# Stepwise substitutions in a minibinder against toxin YhaV

The target was the bacterial toxin YhaV.

Target sequence: MHNQAMEINGWTLLAHPLILQQIQALTDQVVLLRRKDPAGYKSKNATKRLAAINKLMFDVIPQDPARVEFGQGDTLGGEFSHWFRAKFFQQYRLFFRYNLKSRIIIYAWVNDDKELRAYESKTDAYRMFRKMLKSGEPPDNWQALCEASGKVAAEELP

Starting binder sequence: QFSPYFSKEEMEETIASIDEAIKRIKRFIILPKRQIRRLRNAEAGNDDNAAAEAEDDARLKALE

Predicted structure:
Amino acid sequence: MHNQAMEINGWTLLAHPLILQQIQALTDQVVLLRRKDPAGYKSKNATKRLAAINKLMFDVIPQDPARVEFGQGDTLGGEFSHWFRAKFFQQYRLFFRYNLKSRIIIYAWVNDDKELRAYESKTDAYRMFRKMLKSGEPPDNWQALCEASGKVAAEELP
Amino acid sequence: QFSPYFSKEEMEETIASIDEAIKRIKRFIILPKRQIRRLRNAEAGNDDNAAAEAEDDARLKALE
């Protein structure tokens, strides 16, 4: 009954509204698939994507969000090198940040099929997320990102 | 095919356990959405959070 943020391996896990909407929608889709085809839904693309996202968010990333494999270098631009991503199914990227002092991980956004098809070029998740960061949604500032992701700023100081 | 961070066997296990994954995801979503809703409603001068939060609490209990 305690209203506490999820913690795994000493990390507090938060999520920005962008990815919350995406995960909500994908979860609802999988639940519907399960109701319609209980014997076959586990083979569906949406189910496999949700499974991969769950594994990344609650197992792989919280083991060590600072692993070099999550670094994207300067792909988003040098000013955004503190953003990380985890890859799944060739073209999907789950973007996140973390902060060592506070032990917080914030999941922000996943590209999806609509965005990939809309570009049709070598444009990828990185170009889209860079545009979003430059527009301010999600916020690049750590404090603003935490606040947008459901953390109360005064939680650490009364 | 799946991801560079875990094996095919691990992916198969994750898919086989998808029903538990769905429960964990639902629990994970509820608290941030509650806080975001409170902020949006406060900006709009609306304080109708009570019904939504009662529903959230029931959902959390059902997911235990």

All structures and binding outcomes described here were predicted by computation, and none was measured.

Step 1. The I15H+I29L variant was predicted to bind less tightly than the starting design, which remained the running best. In the binder's first helix, I15 had rested against target K42 and K48, whereas H15 only grazed K42, and the hydrogen bond from the binder's A16 backbone to K42 disappeared. L29 kept the contacts of I29 with target L20, I23 and Q24. Position 15 was therefore the likelier cause, perhaps because histidine fits the hydrocarbon stems of lysines less well than isoleucine does.

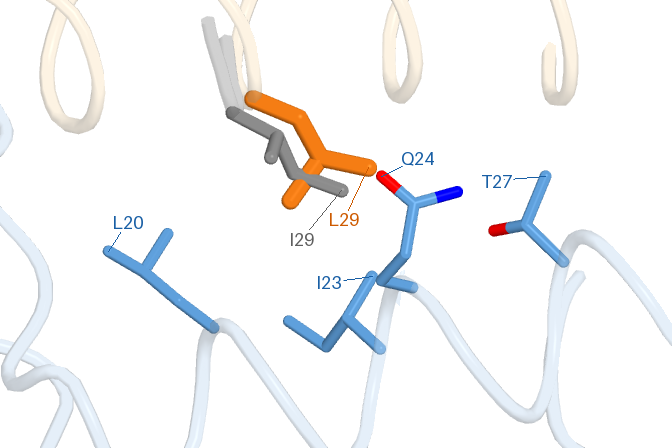
I29L near target L20, I23, Q24 and T27, with the old side chain gray, the new one orange and target residues blue. Only one of the repeated predictions is pictured each time, with dashes for its possible hydrogen bonds; the text counts only contacts that most of the models share.

Step 2. Q1D+Q35L was predicted to be affinity-neutral and was not kept. At the binder's N-terminus, glutamine and aspartate alike only brushed target F89 and Q90. In the first helix, L35 retained the contact of Q35 with target G150 and added A5, while binder L39 reached target E147. This extra nonpolar contact brought no net gain in this pairing.

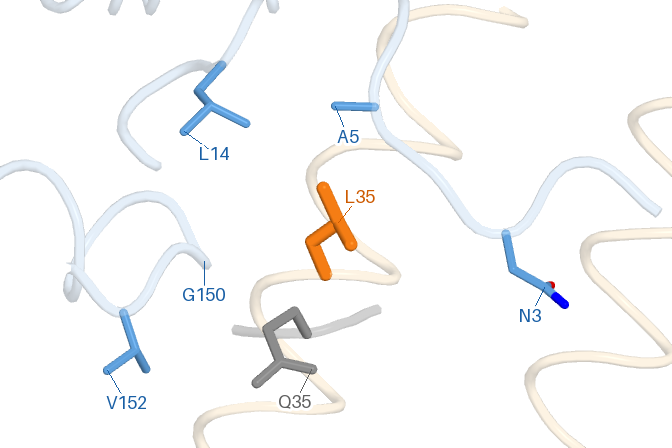
Q35L near target N3, A5, L14, G150 and V152.

Step 3. With D19Q+F28L, predicted binding fell below that of the running best, and the pair was dropped. Binder D19 had formed a salt bridge with target R34 and a hydrogen bond to Y41. Uncharged Q19 hydrogen-bonded to R34 but lost both original interactions. Binder F28 had occupied a hydrophobic patch formed by target M6, L13, A15, M57 and F58, and L28 reached the same residues with a smaller side chain. The lost charge, a less complete fit or both could have been responsible.

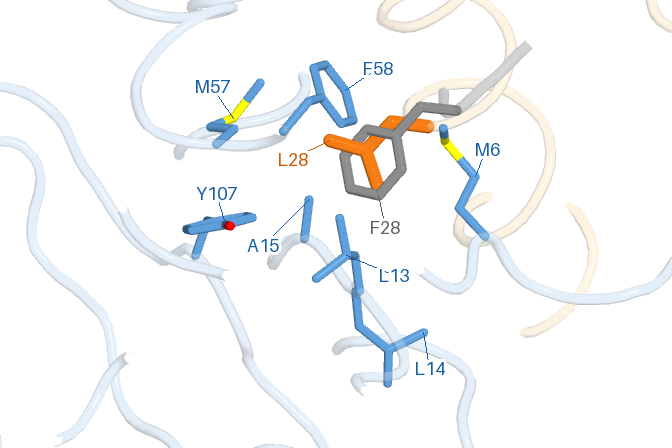
F28L near target M6, L13, A15, M57 and F58.

Step 4. Y5V+A16E yielded a binder predicted to be equivalent to the running best, which stayed in place. In the binder's N-terminal loop, Y5 had lain against target L56, V60, E69, F70, A86 and K87, and hydrogen-bonded to the K87 backbone. The shorter V5 gave up L56, A86 and K87 while picking up R67. Meanwhile, binder E16 kept the backbone hydrogen bond to target K42 and added a salt bridge with it, which may have offset the loss of the ring.

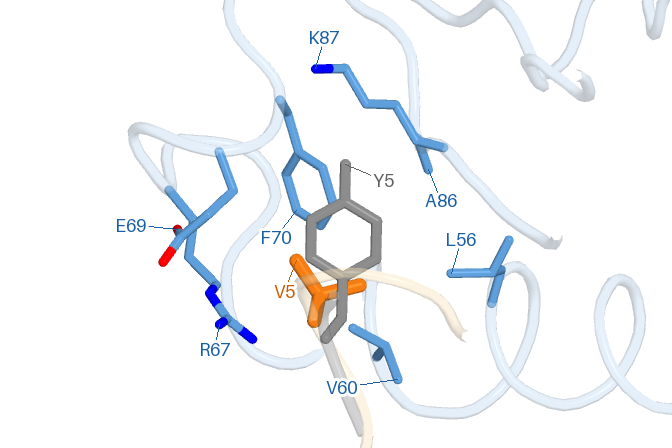
Y5V near target L56, V60, R67, E69, F70, A86 and K87.

Step 5. The R24M+F28H variant was expected to bind less tightly than the running best and was set aside. Binder M24 preserved the contact of R24 with target F58 and added M6. H28, however, lost target L13, A15, M57 and F58, keeping M6 and turning to A153 and A154 near the target's C-terminus. Its new hydrogen bonds to A153 apparently did not repay the loss, suggesting that a polar ring suited the hydrophobic patch poorly.

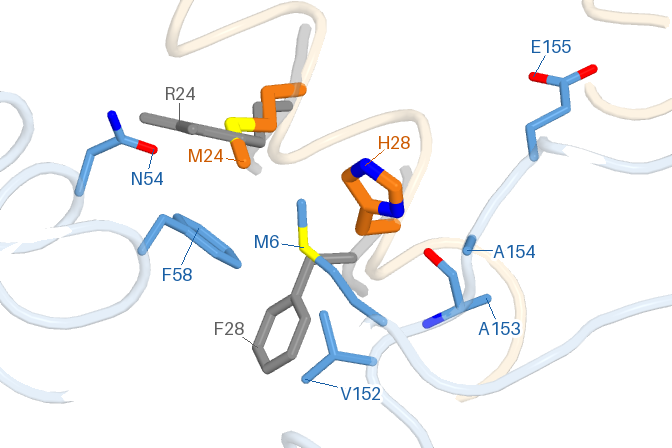
R24M+F28H near target M6, N54, F58, A153 and A154.

Step 6. E10L+F28K was strongly affinity-reducing in the prediction and was discarded. Binder L10 leaned on target K55, which E10 had hardly reached. K28 kept only F58 from the hydrophobic patch and otherwise met target E155. The binder also moved on the target, losing the backbone hydrogen bond between its F2 and target F89. Burying a charge among nonpolar side chains is costly, so the lysine was the more plausible cause.

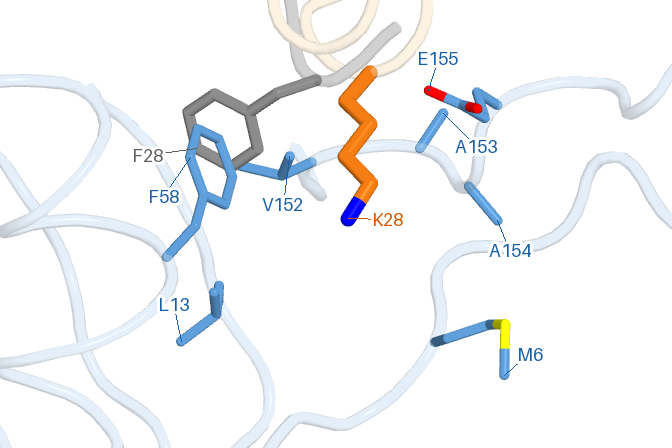
F28K near target M6, L13, F58 and E155.

Step 7. With P4L+F28L, predicted binding dropped far below that of the running best, which was retained. Binder P4 had sat against target K87, but L4 found no lasting partner. L28 stayed in the hydrophobic patch, exchanging target M6 for L14, and binder A16 and I18 lost their contacts with target K42. The drop was larger than when F28L appeared in step 3, hinting that proline mattered, possibly by holding the N-terminal loop in shape.

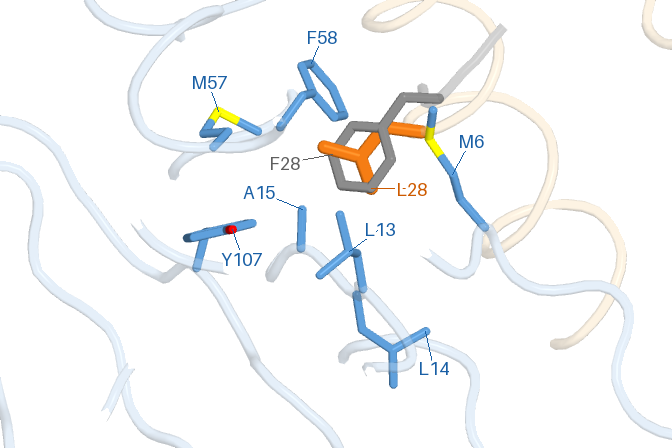
F28L near target M6, L13, L14, A15, M57 and F58.

Step 8. F6W+F28R gave a looser predicted binder and was not carried forward. In the binder's loop, W6 kept the contacts of F6 with target K55, L56 and V60 and extended to A52 and F88. R28 lost target L13, A15 and M57, while reaching V152 and A153. The binder settled in a different position, with its F2 and P4 parting from target F89 and K87. A charge again seemed ill suited to position 28, although the bulky tryptophan could also have displaced the loop.

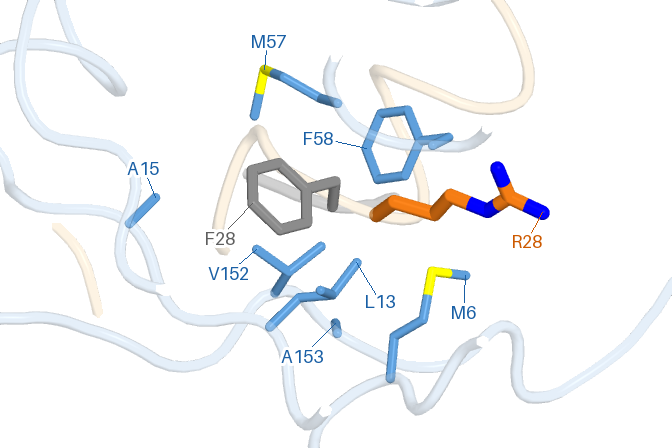
F28R near target M6, L13, A15, M57, F58, V152 and A153.

Step 9. The Q35L+E53D variant was predicted to bind more tightly and became the running best. Binder L35 touched target N3 and A5 as well as G150, bridging the target's two terminal regions. Nearby, binder I36 reached target G150, R38 hydrogen-bonded to target N3, and L39 met target E147. Position 53, in the binder's second helix, made no stable target contact before or after. Since Q35L had given no predicted gain alongside Q1D, leucine alone could not be credited, and the contacts did not explain any contribution from D53.

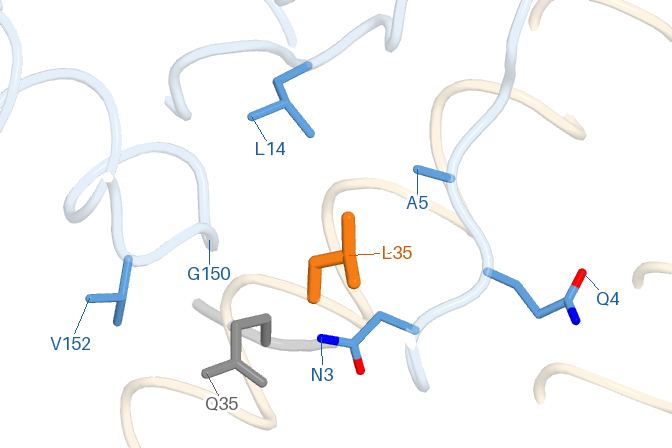
Q35L near target N3, Q4, A5, L14, G150 and V152.

Step 10. Y5F+L31R was predicted to reduce affinity relative to the new running best and was dropped. Binder F5 kept the tyrosine's neighbors and added target R67 and E69, but without a hydroxyl it lost the hydrogen bond to the K87 backbone. In the first helix, L31 had touched target M6, whereas R31 hydrogen-bonded to the backbone of target Q4. Binder L35 also lost target N3. Either the missing hydroxyl or the exchange of a nonpolar contact for a polar one could have been costly.

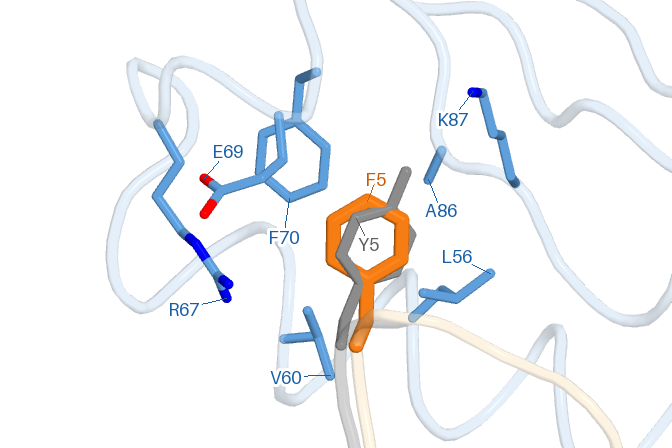
Y5F near target L56, V60, R67, E69, F70, A86 and K87.

Step 11. With F2M+F6L, predicted binding was level with the running best, and neither substitution was kept. Binder M2 preserved both the packing and the backbone hydrogen bond that F2 had made with target F89. L6 held target K55 and V60 but lost L56, and a salt bridge between binder E10 and target K55 disappeared. Both loop positions thus appeared to accept a nonaromatic hydrophobic side chain.

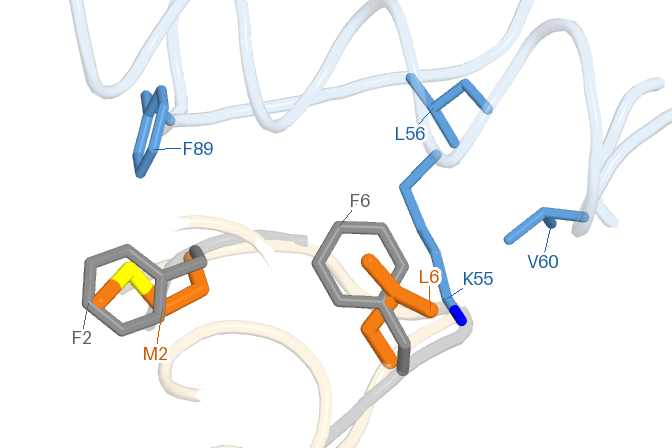
F2M+F6L near target K55, L56, V60 and F89.

Step 12. F2S+Y5F produced a binder with about the same predicted affinity, leaving the running best unchanged. Binder S2 no longer lay against target F89, yet the backbone hydrogen bond survived, suggesting that the side chain mattered little here. F5 again kept its place and lost the hydrogen bond to target K87. That this was tolerated pointed toward L31R as the cost in step 10, although neither substitution had been tried alone.

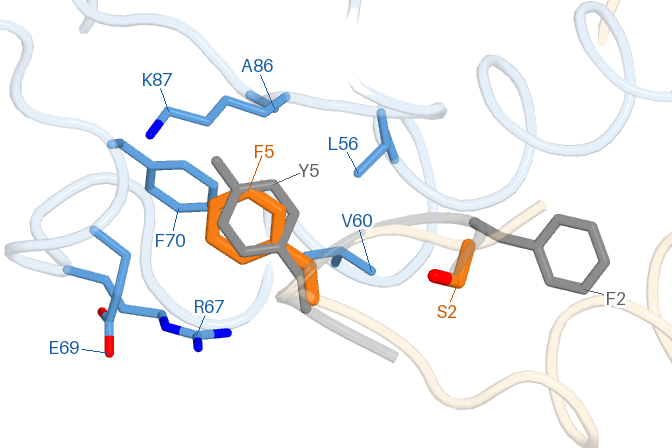
F2S+Y5F near target L56, V60, R67, E69, F70, A86 and K87.

Step 13. The D19E+L35M variant was predicted to bind about as tightly as the running best and was not adopted. Unlike the glutamine of step 3, binder E19 maintained the salt bridge with target R34 and the hydrogen bond to Y41. Binder M35 kept target A5 and G150 and traded N3 for L14. Each substitution conserved its position's chemistry, acidic at 19 and hydrophobic at 35, which probably explained the tolerance.

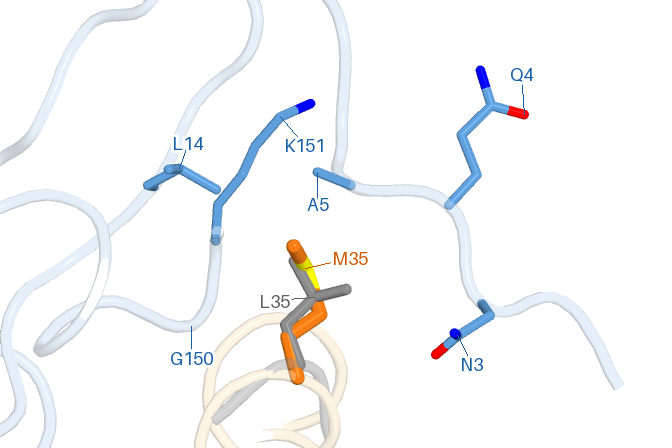
L35M near target N3, A5, L14 and G150.

Step 14. P32A+K33R was affinity-enhancing in the prediction and became the running best, retaining Q35L+E53D. Binder A32 kept the proline's contact with target L20 but lost A15. R33 hydrogen-bonded to target Q24, which K33 had only skimmed in the previous running best. Binder F28 gained target I23 and L39 gained K151, although the contacts of binder I36 with G150 and R38 with N3 lapsed. Proline lacks the backbone NH that a helix uses for hydrogen bonding, so alanine may have relieved a distortion, while arginine offered longer reach. Their contributions could not be separated.

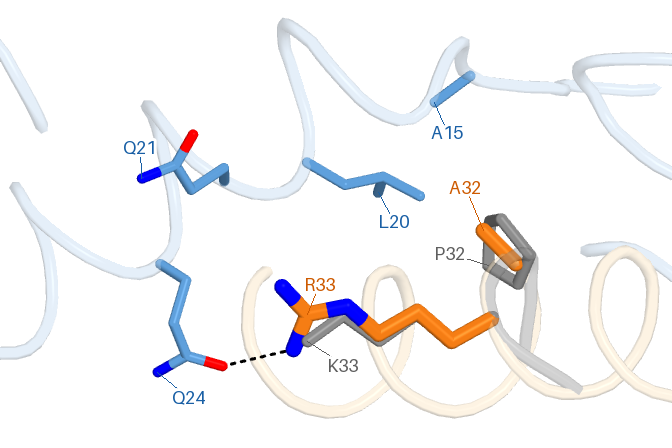
P32A+K33R near target A15, L20, Q21 and Q24.

Step 15. With A21S+R24I, predicted binding stayed flat and the running best stood. Binder R24 had hydrogen-bonded to target N54, lain against F58 and formed a salt bridge with D59, and of these I24 retained only F58. Binder S21 kept the alanine's contact with N54 and added hydrogen bonds to it. These may have compensated, or the arginine's polar interactions may have contributed little.

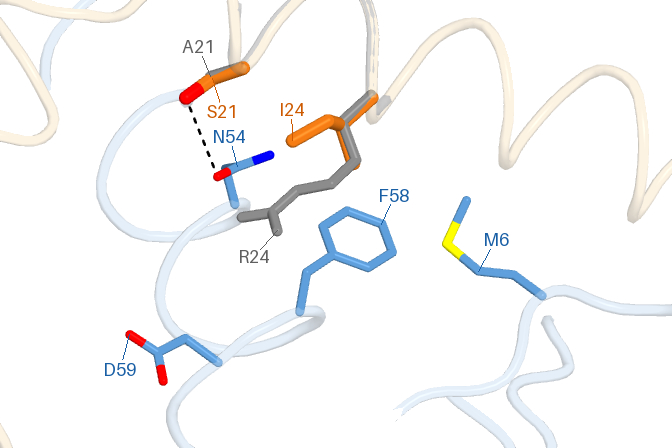
A21S+R24I near target M6, N54, F58 and D59.

Step 16. R33L+R34F yielded a looser predicted binder and was not kept. Binder L33 touched target L20 but could not hydrogen-bond to Q24 as R33 had. Binder F34 rested against target H2, which the arginine had only grazed, and binder F28 lost target I23. The result was consistent with a useful polar contact at position 33, although removing two positive charges together left the cause uncertain.

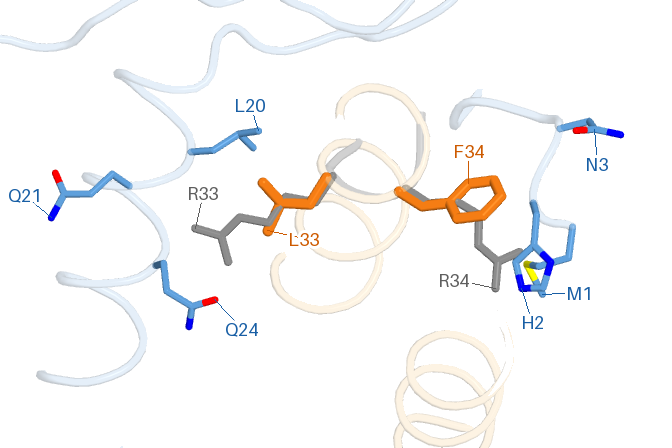
R33L+R34F near target H2, N3, L20, Q21 and Q24.

The best design overall came from step 14 and carried P32A+K33R+Q35L+E53D. It was predicted to bind far better than the starting design, with a confidently modelled interface.

Final binder sequence: QFSPYFSKEEMEETIASIDEAIKRIKRFIILARRLIRRLRNAEAGNDDNAAADAEDDARLKALE

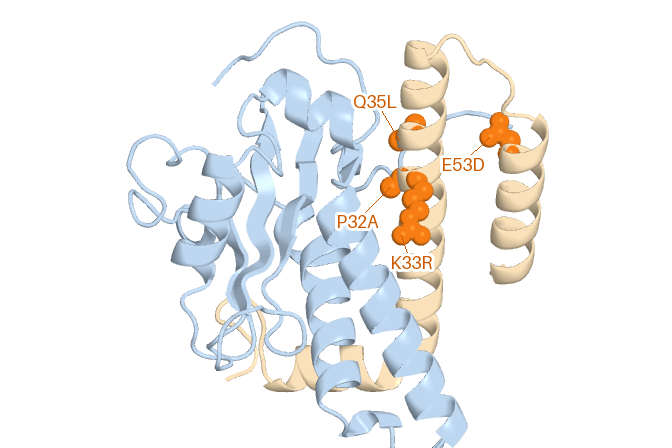
The final complex, with the target pale blue, the binder pale orange and the side chains that differ from the start as orange spheres.

The predictions favored a binder that laid its N-terminal loop along target K87 to F89 and its first helix across the adjoining surface. The clearest preference was for phenylalanine at binder position 28, against target M6, L13, A15, M57 and F58. Every variant with leucine, histidine, lysine or arginine there had weaker predicted binding, though each carried a second substitution. Along the helix, the predictions also favored isoleucine at 15 against target K42 and K48, an acid at 19 for target R34 and Y41, and leucine or methionine at 35 near target A5 and G150. They preferred alanine at 32 together with arginine at 33, the latter reaching target Q24.

In the binder's loop, the predictions supported proline at 4 and hydrophobic side chains at 5 and 6, while position 2 seemed to need mainly its backbone. The choices to avoid were polar or charged residues at 28 and, more tentatively, histidine at 15, loss of the charge at 19, arginine at 31, and hydrophobic replacements for both arginines at 33 and 34.